Researcher: The target is a DUSAM domain-containing protein from Archangiaceae.

Target sequence: MNEPHDWDKVLGLYARLERNEAIEPNADVHALCRRVARDVAISDDDAERALLTTQGTETLVREMRRRIFEGSRRLSRAFAESDRRKKSGDVAGAREVLEGVLAVEIVPLYRQHATTMLDYVDDPED

Starting binder: MRRRRLSAETRRKRREFRSLVKEIIELVFSDDDDDDIDDIFDNEKRILVLLRKLFQIKKELNQ

Modeller: All structures and outcomes here come from computation, not measurement.

Researcher: Should I prioritize p.Val28Gln with p.Leu48Phe when choosing which binders to make? Binder Val28, in helix 1, touches target Ser76, and binder Leu48, in helix 2, rests against target Trp7 and Ile68.

Modeller: No, deprioritize it; predicted binding falls. The binder cannot be placed reliably on the target. Phenylalanine may crowd the space leucine fills, but either mutation could be responsible.

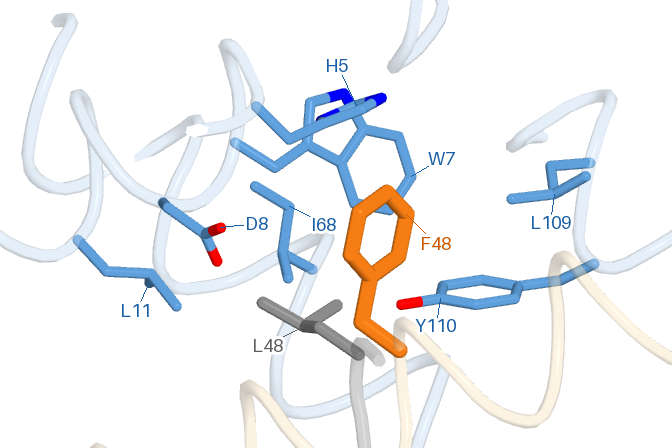
Binder p.Leu48Phe near target Trp7 and Ile68, with the old side chain gray, the new one orange and target residues blue. Here and below, any dashes link polar atoms that lie close in one sampled model; the text follows the consensus of the predictions, so the two can differ.

Researcher: Predict the consequence of p.Arg4Ala for target engagement. Binder Arg4, early in helix 1, has no consistent target contact.

Modeller: Probably no change in predicted engagement. Alanine finds no partner either, so this side chain seems dispensable.

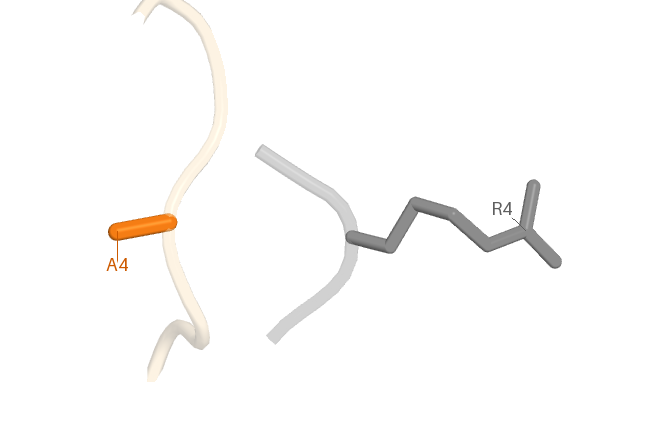
Binder p.Arg4Ala, with the old binder overlaid on the new pose and no target residue nearby.

Researcher: Would p.Phe17Leu with p.Leu48Ala make a stronger or weaker candidate? Binder Phe17, in helix 1, lies against target Thr116 and Tyr120, and binder Leu48 against target Trp7 and Ile68.

Modeller: Weaker, the prediction suggests, with no dependable bound arrangement. Both mutations shrink hydrophobic side chains and may leave gaps, though their effects cannot be separated.

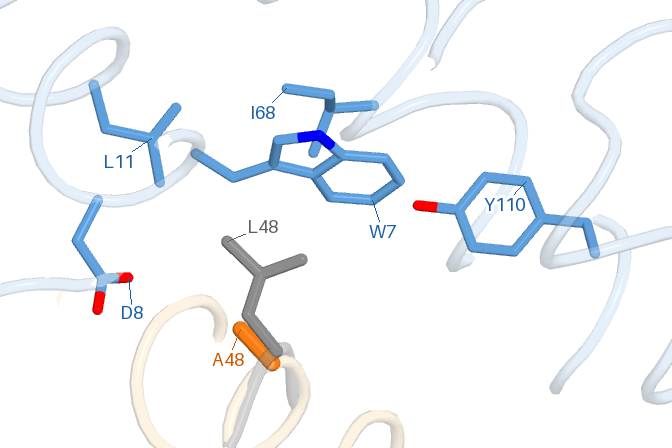
Binder p.Leu48Ala, overlaid on the earlier pose, near target Trp7 and Ile68.

Researcher: True or false: with p.Val28Leu and p.Leu48Lys, the binder no longer binds as well as the running best. These again replace the residues touching target Ser76, Trp7 and Ile68.

Modeller: True, it is predicted to bind less well, and its placement is uncertain. Burying lysine's charge among nonpolar groups could be costly. Each design replacing binder Leu48 fares worse, though each carries a second mutation.

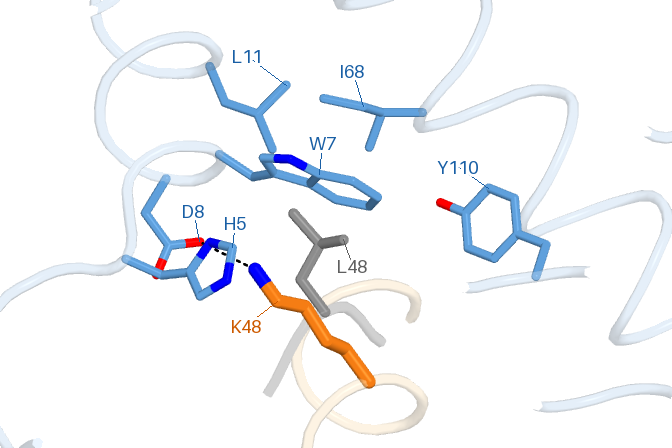
Binder p.Leu48Lys near target Trp7, Leu11 and Ile68.

Researcher: Is the design with p.Glu44Phe and p.Arg52Phe going to bind worse? In helix 2, binder Glu44 forms a salt bridge with target Arg65 and touches target Phe69. Binder Arg52 pairs with target Asp8 and touches target His5.

Modeller: No, about equally, by prediction. Binder Phe44 meets target Leu11, Ile68, Phe69 and Ser72, while binder Phe52 meets target His5, Trp7 and Leu109. The added nonpolar packing may offset the lost salt bridges. The starting design remains the running best.

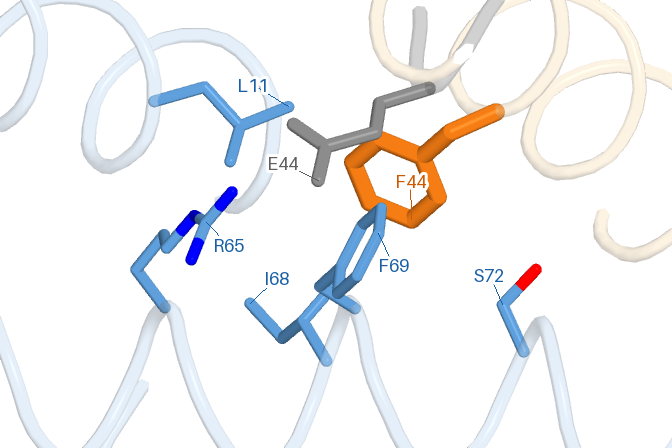
Binder p.Glu44Phe among target Leu11, Arg65, Ile68, Phe69 and Ser72.

Researcher: Is binding preserved, improved or reduced following p.Arg11Thr and p.Phe17Asp? In helix 1, binder Arg11 has no regular partner, while binder Phe17 contacts target Thr116 and Tyr120.

Modeller: Reduced, in the prediction, and no trustworthy complex emerges. Trading an aromatic ring for a short, charged side chain at a packed site is the likelier cause, although it is not isolated.

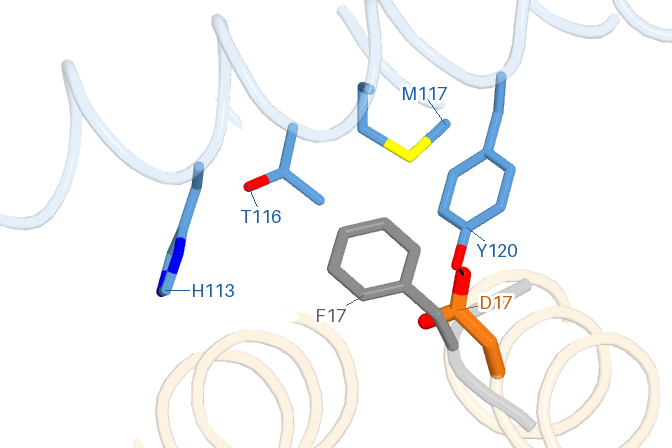
Binder p.Phe17Asp near target Thr116, Met117 and Tyr120.

Researcher: Should I prioritize p.Lys22Arg with p.Leu51Ala? Binder Lys22, in helix 1, makes no lasting contact. Binder Leu51, in helix 2, nestles among target Ser72, Leu75, Tyr110 and His113, with a backbone hydrogen bond to that histidine.

Modeller: No, deprioritize it; expected binding falls. There is no reliable structure to inspect, but the lysine swap is conservative, so I suspect alanine leaves too much of leucine's pocket empty.

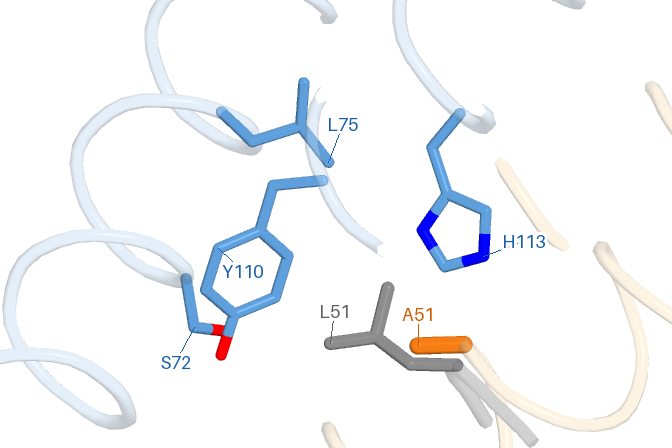
Binder p.Leu51Ala among target Ser72, Leu75, Tyr110 and His113.

Researcher: Predict the consequence of p.Arg3Tyr and p.Arg4Ile. At the start of helix 1, binder Arg3 only grazes target Pro124, and binder Arg4 has no stable contact.

Modeller: Probably no change in modelled engagement. Neither new residue settles against the target, so hydrophobic groups here apparently have little to cover.

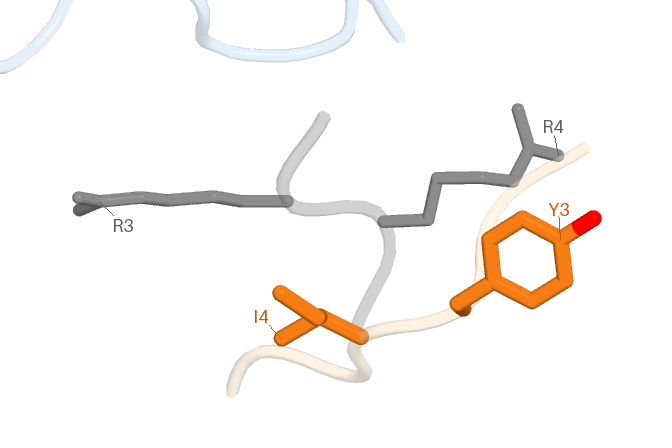
Binder p.Arg3Tyr and p.Arg4Ile, with the old binder overlaid on the new pose and no target residue nearby.

Researcher: Would p.Val28Glu with p.Leu51Gln be a stronger or weaker candidate? Binder Val28 touches target Ser76, and binder Leu51 occupies the pocket of target Ser72, Leu75, Tyr110 and His113.

Modeller: Far stronger, it seems from the prediction, and this becomes the running best. Binder Glu28 keeps the serine contact and forms salt bridges with target Arg73 and Arg77. Binder Gln51 hydrogen-bonds to target Ser72 while retaining contact with target Tyr110 and His113, backbone bond included. Binder Lys58 loses its packing against target Thr116. The gain plausibly comes from satisfying charged and polar neighbours that valine and leucine cannot, but neither mutation earns the credit alone.

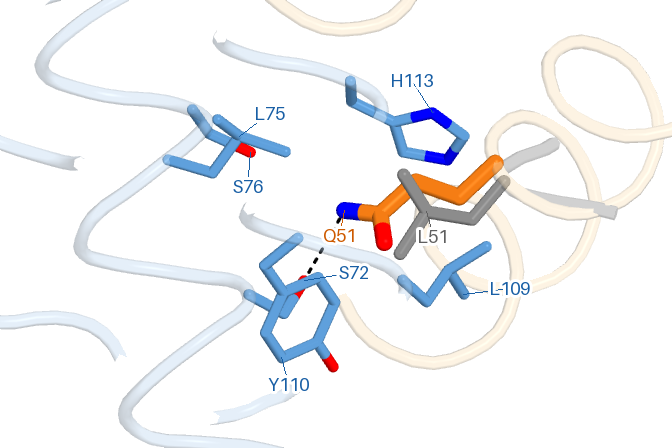
Binder p.Leu51Gln among target Ser72, Leu75, Tyr110 and His113.

Researcher: True or false: adding p.Lys58Glu leaves the binder binding less well than the running best. Binder Lys58, in helix 2, now only brushes target Gln112, Thr116 and Tyr120.

Modeller: False; it is predicted to bind better, and the mutation is carried forward. Binder Glu58 lies against target Gln112, His113 and Thr116, hydrogen-bonding to the histidine and threonine. A carboxylate can accept hydrogen bonds where lysine's amine cannot, which probably helps. Elsewhere, binder Phe41 gains contact with target Tyr14 and Ala15, and binder Glu44 with target Leu11. Binder Ile25 and Phe55 lose touch with target Asp83 and Gln112, respectively.

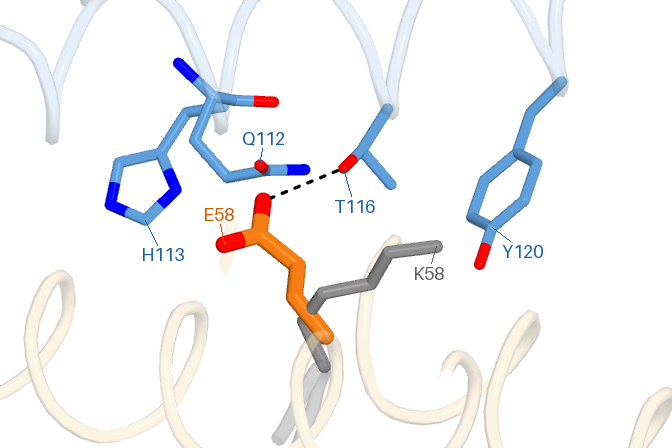
Binder p.Lys58Glu near target Gln112, His113, Thr116 and Tyr120.

Researcher: Is p.Arg15Ile going to make binding worse? Binder Arg15, in helix 1, leans on target Asp126.

Modeller: No, predicted binding is about equal. Isoleucine scarcely reaches that loop residue, suggesting the contact contributes little.

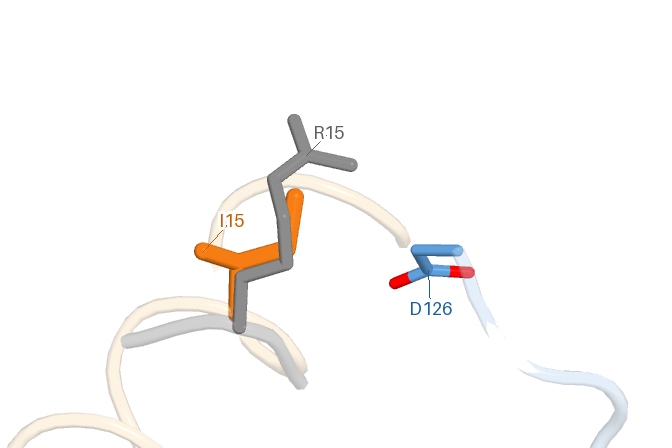
Binder p.Arg15Ile beside target Asp126.

Researcher: Is binding preserved, improved or reduced following p.Phe41Gln? Binder Phe41, in helix 2, covers target Tyr14 and Ala15.

Modeller: Preserved, as modelled. Glutamine makes no persistent contact, and binder Glu44 loses target Leu11 and its salt bridge to target Arg65, while binder Leu48 gains target Phe69. The ring appears optional.

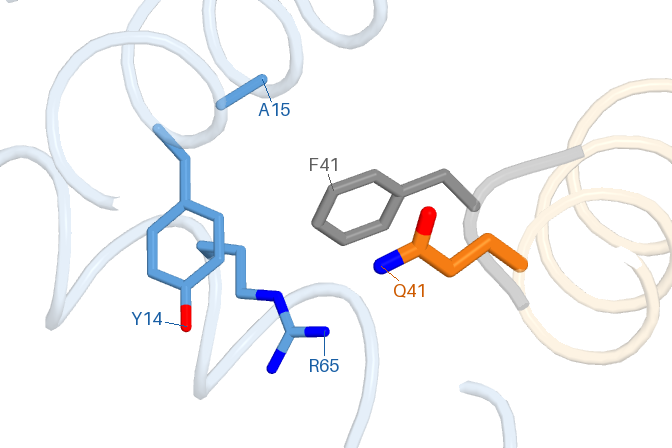
Binder p.Phe41Gln near target Tyr14, Ala15 and Arg65.

Researcher: Should I prioritize p.Phe41Ser, replacing that same ring beside target Tyr14 and Ala15?

Modeller: No particular reason; computed binding is unchanged. Serine holds no contact, again suggesting an optional position. Among other shifts, target Arg73 switches its salt bridge from binder Glu28 to binder Glu44, and binder Glu28 gains a hydrogen bond to target Ser76.

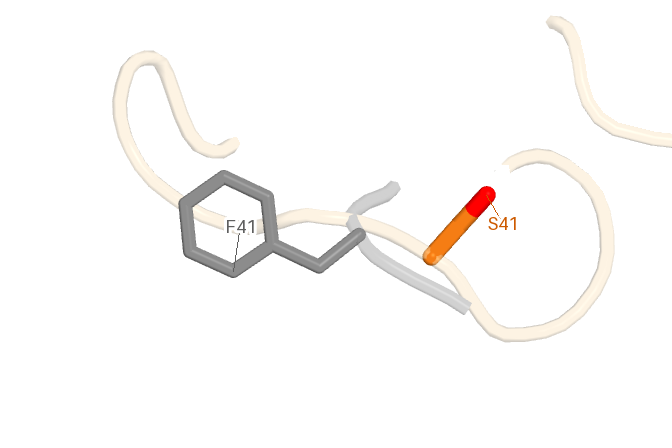
Binder p.Phe41Ser, with the old binder overlaid on the new pose and no target residue nearby.

Researcher: Predict the consequence of p.Glu44Asp with p.Glu58Thr. Binder Glu44 touches target Leu11 and Phe69 and pairs with target Arg65. Binder Glu58 hydrogen-bonds to target His113 and Thr116.

Modeller: Probably weaker engagement, the prediction says. Binder Thr58 touches target Gln112 and Thr116 but lacks those hydrogen bonds. Binder Asp44 keeps target Phe69 and pairs instead with target Arg73, which loses its bridge to binder Glu28. Insufficient reach at binder position 58 would fit glutamate's earlier benefit, though both shortened side chains may contribute.

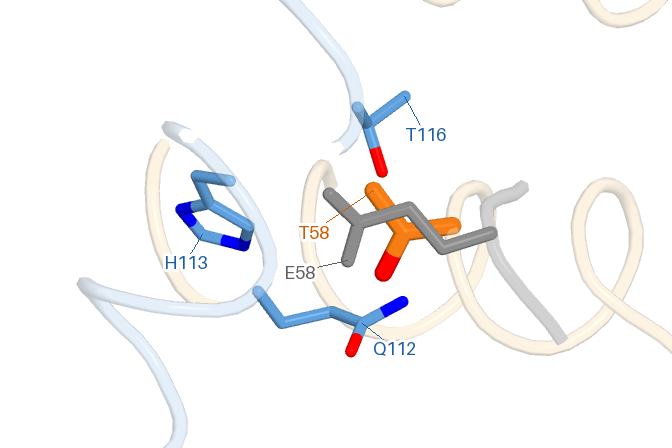
Binder p.Glu58Thr near target Gln112, His113 and Thr116.

Researcher: Would p.Glu28Pro with p.Leu61Phe be stronger or weaker? Binder Glu28 bridges target Arg73 and Arg77, while binder Leu61, late in helix 2, skims target Tyr120.

Modeller: Far weaker, it seems from the model. Binder Pro28 holds no contact, and neighbouring Phe29 loses target Arg77 and Ala80. Binder Phe61 still only skims the tyrosine. Proline is the likelier cause, since it removes the charge and may distort helix 1.

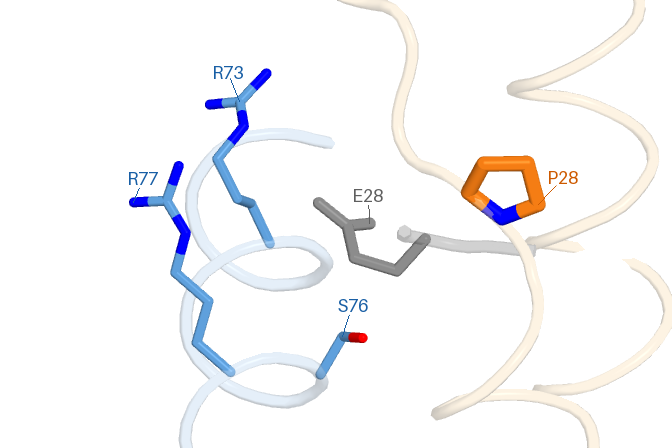
Binder p.Glu28Pro near target Arg73, Ser76 and Arg77.

Researcher: True or false: with p.Phe55Tyr, the binder no longer binds as well as the running best. Binder Phe55, in helix 2, rests on target Leu109.

Modeller: False; it is expected to bind just as well. Tyrosine keeps that contact, and its hydroxyl apparently adds nothing.

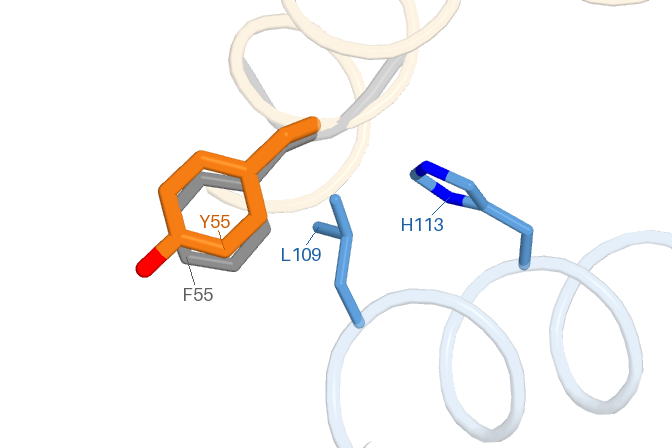
Binder p.Phe55Tyr near target Leu109 and His113.

Researcher: Is the design with p.Gln51Pro and p.Leu54His going to bind worse? Binder Gln51 hydrogen-bonds to target Ser72 and has a backbone bond with target His113, which binder Leu54 also touches.

Modeller: Yes, far worse by prediction, with no credible placement on the target. Proline may disrupt helix 2 at the pocket, and histidine may pack less well than leucine, but their shares are unknown.

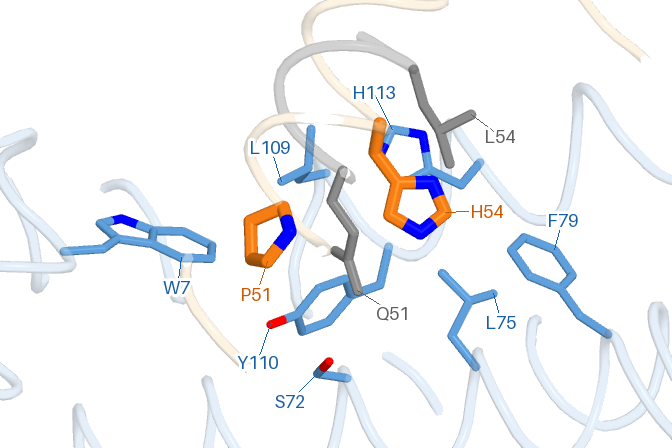
Binder p.Gln51Pro and p.Leu54His, overlaid on the earlier pose, near target Ser72, Tyr110 and His113.

Researcher: Is binding preserved, improved or reduced following p.Gln51Phe? The same binder glutamine contacts target Ser72, Tyr110 and His113.

Modeller: Preserved, according to the prediction. Binder Phe51 fits against all of those and target Leu75, keeping the backbone bond but losing the hydrogen bond to serine. Extra packing may compensate, so the pocket does not seem to require a polar residue.

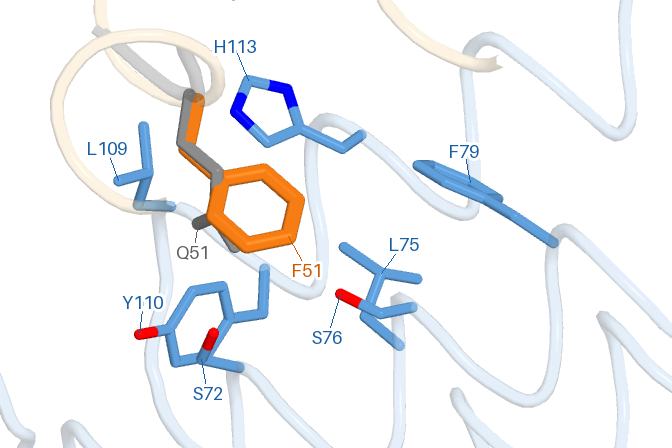
Binder p.Gln51Phe among target Ser72, Leu75, Tyr110 and His113.

Researcher: Should I prioritize p.Arg14Glu with p.Leu61Gly? Binder Arg14, in helix 1, touches target Tyr120 and forms a salt bridge with target Asp123. Binder Leu61 hardly reaches that tyrosine.

Modeller: No particular reason; predicted binding is unchanged. Binder Glu14 touches both target residues despite sharing the aspartate's charge, and binder Gly61 has no firm contact. Binder Arg18 also loses its bridge to target Asp126 and sits near the positive target Lys86. The contacts do not explain why this is tolerated.

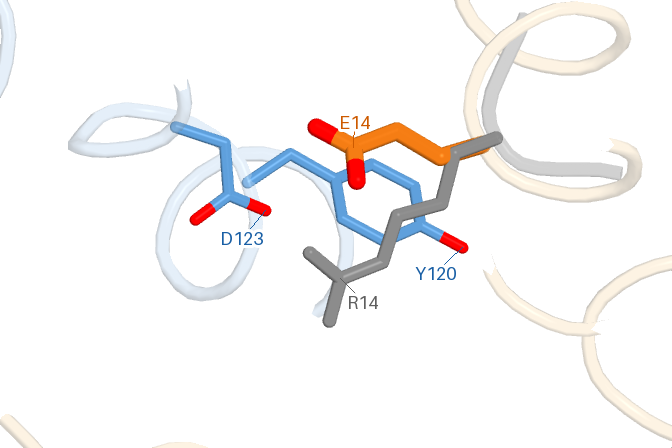
Binder p.Arg14Glu near target Tyr120 and Asp123.

Researcher: Which design is best overall?

Modeller: The one carrying p.Val28Glu, p.Leu51Gln and p.Lys58Glu. It is predicted to bind far better than the start, with a confidently modelled interface.

Final sequence: MRRRRLSAETRRKRREFRSLVKEIIELEFSDDDDDDIDDIFDNEKRILVLQRKLFQIEKELNQ

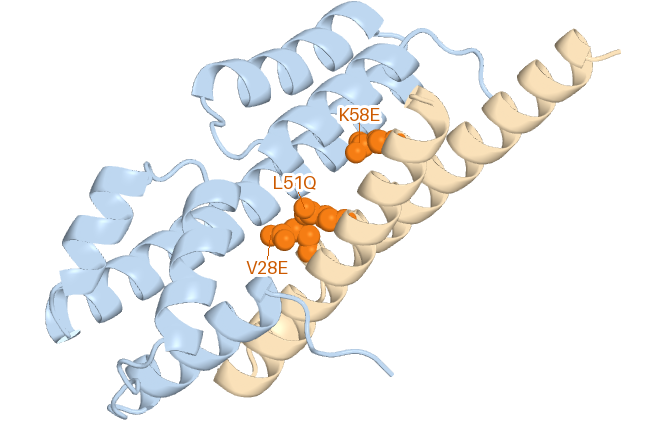
The final complex, with the target pale blue, the binder pale orange and side chains differing from the start as orange spheres.

Researcher: What does this target want from a binder?

Modeller: The predictions favor a hydrophobic helical face with well-placed glutamates. One, at binder position 28, faces target Arg73 and Arg77. Another, at 58, hydrogen-bonds to target His113 and Thr116, and is the only gain traced to a single mutation. Binder position 51 appears to need enough bulk for the pocket by target Tyr110 and His113, with glutamine and phenylalanine serving equally. The predictions also favor keeping binder Leu48 against target Trp7 and Ile68, and binder Phe17 against target Thr116, Met117 and Tyr120, though that evidence comes from paired mutations.

With the same caveat, they disfavor proline at binder positions 28 and 51, alanine at 51, smaller residues at 17, and shortening the glutamates at 44 and 58 together. Binder positions 3, 4, 14, 15, 41 and 55 tolerate the replacements tried, but offer no predicted gain.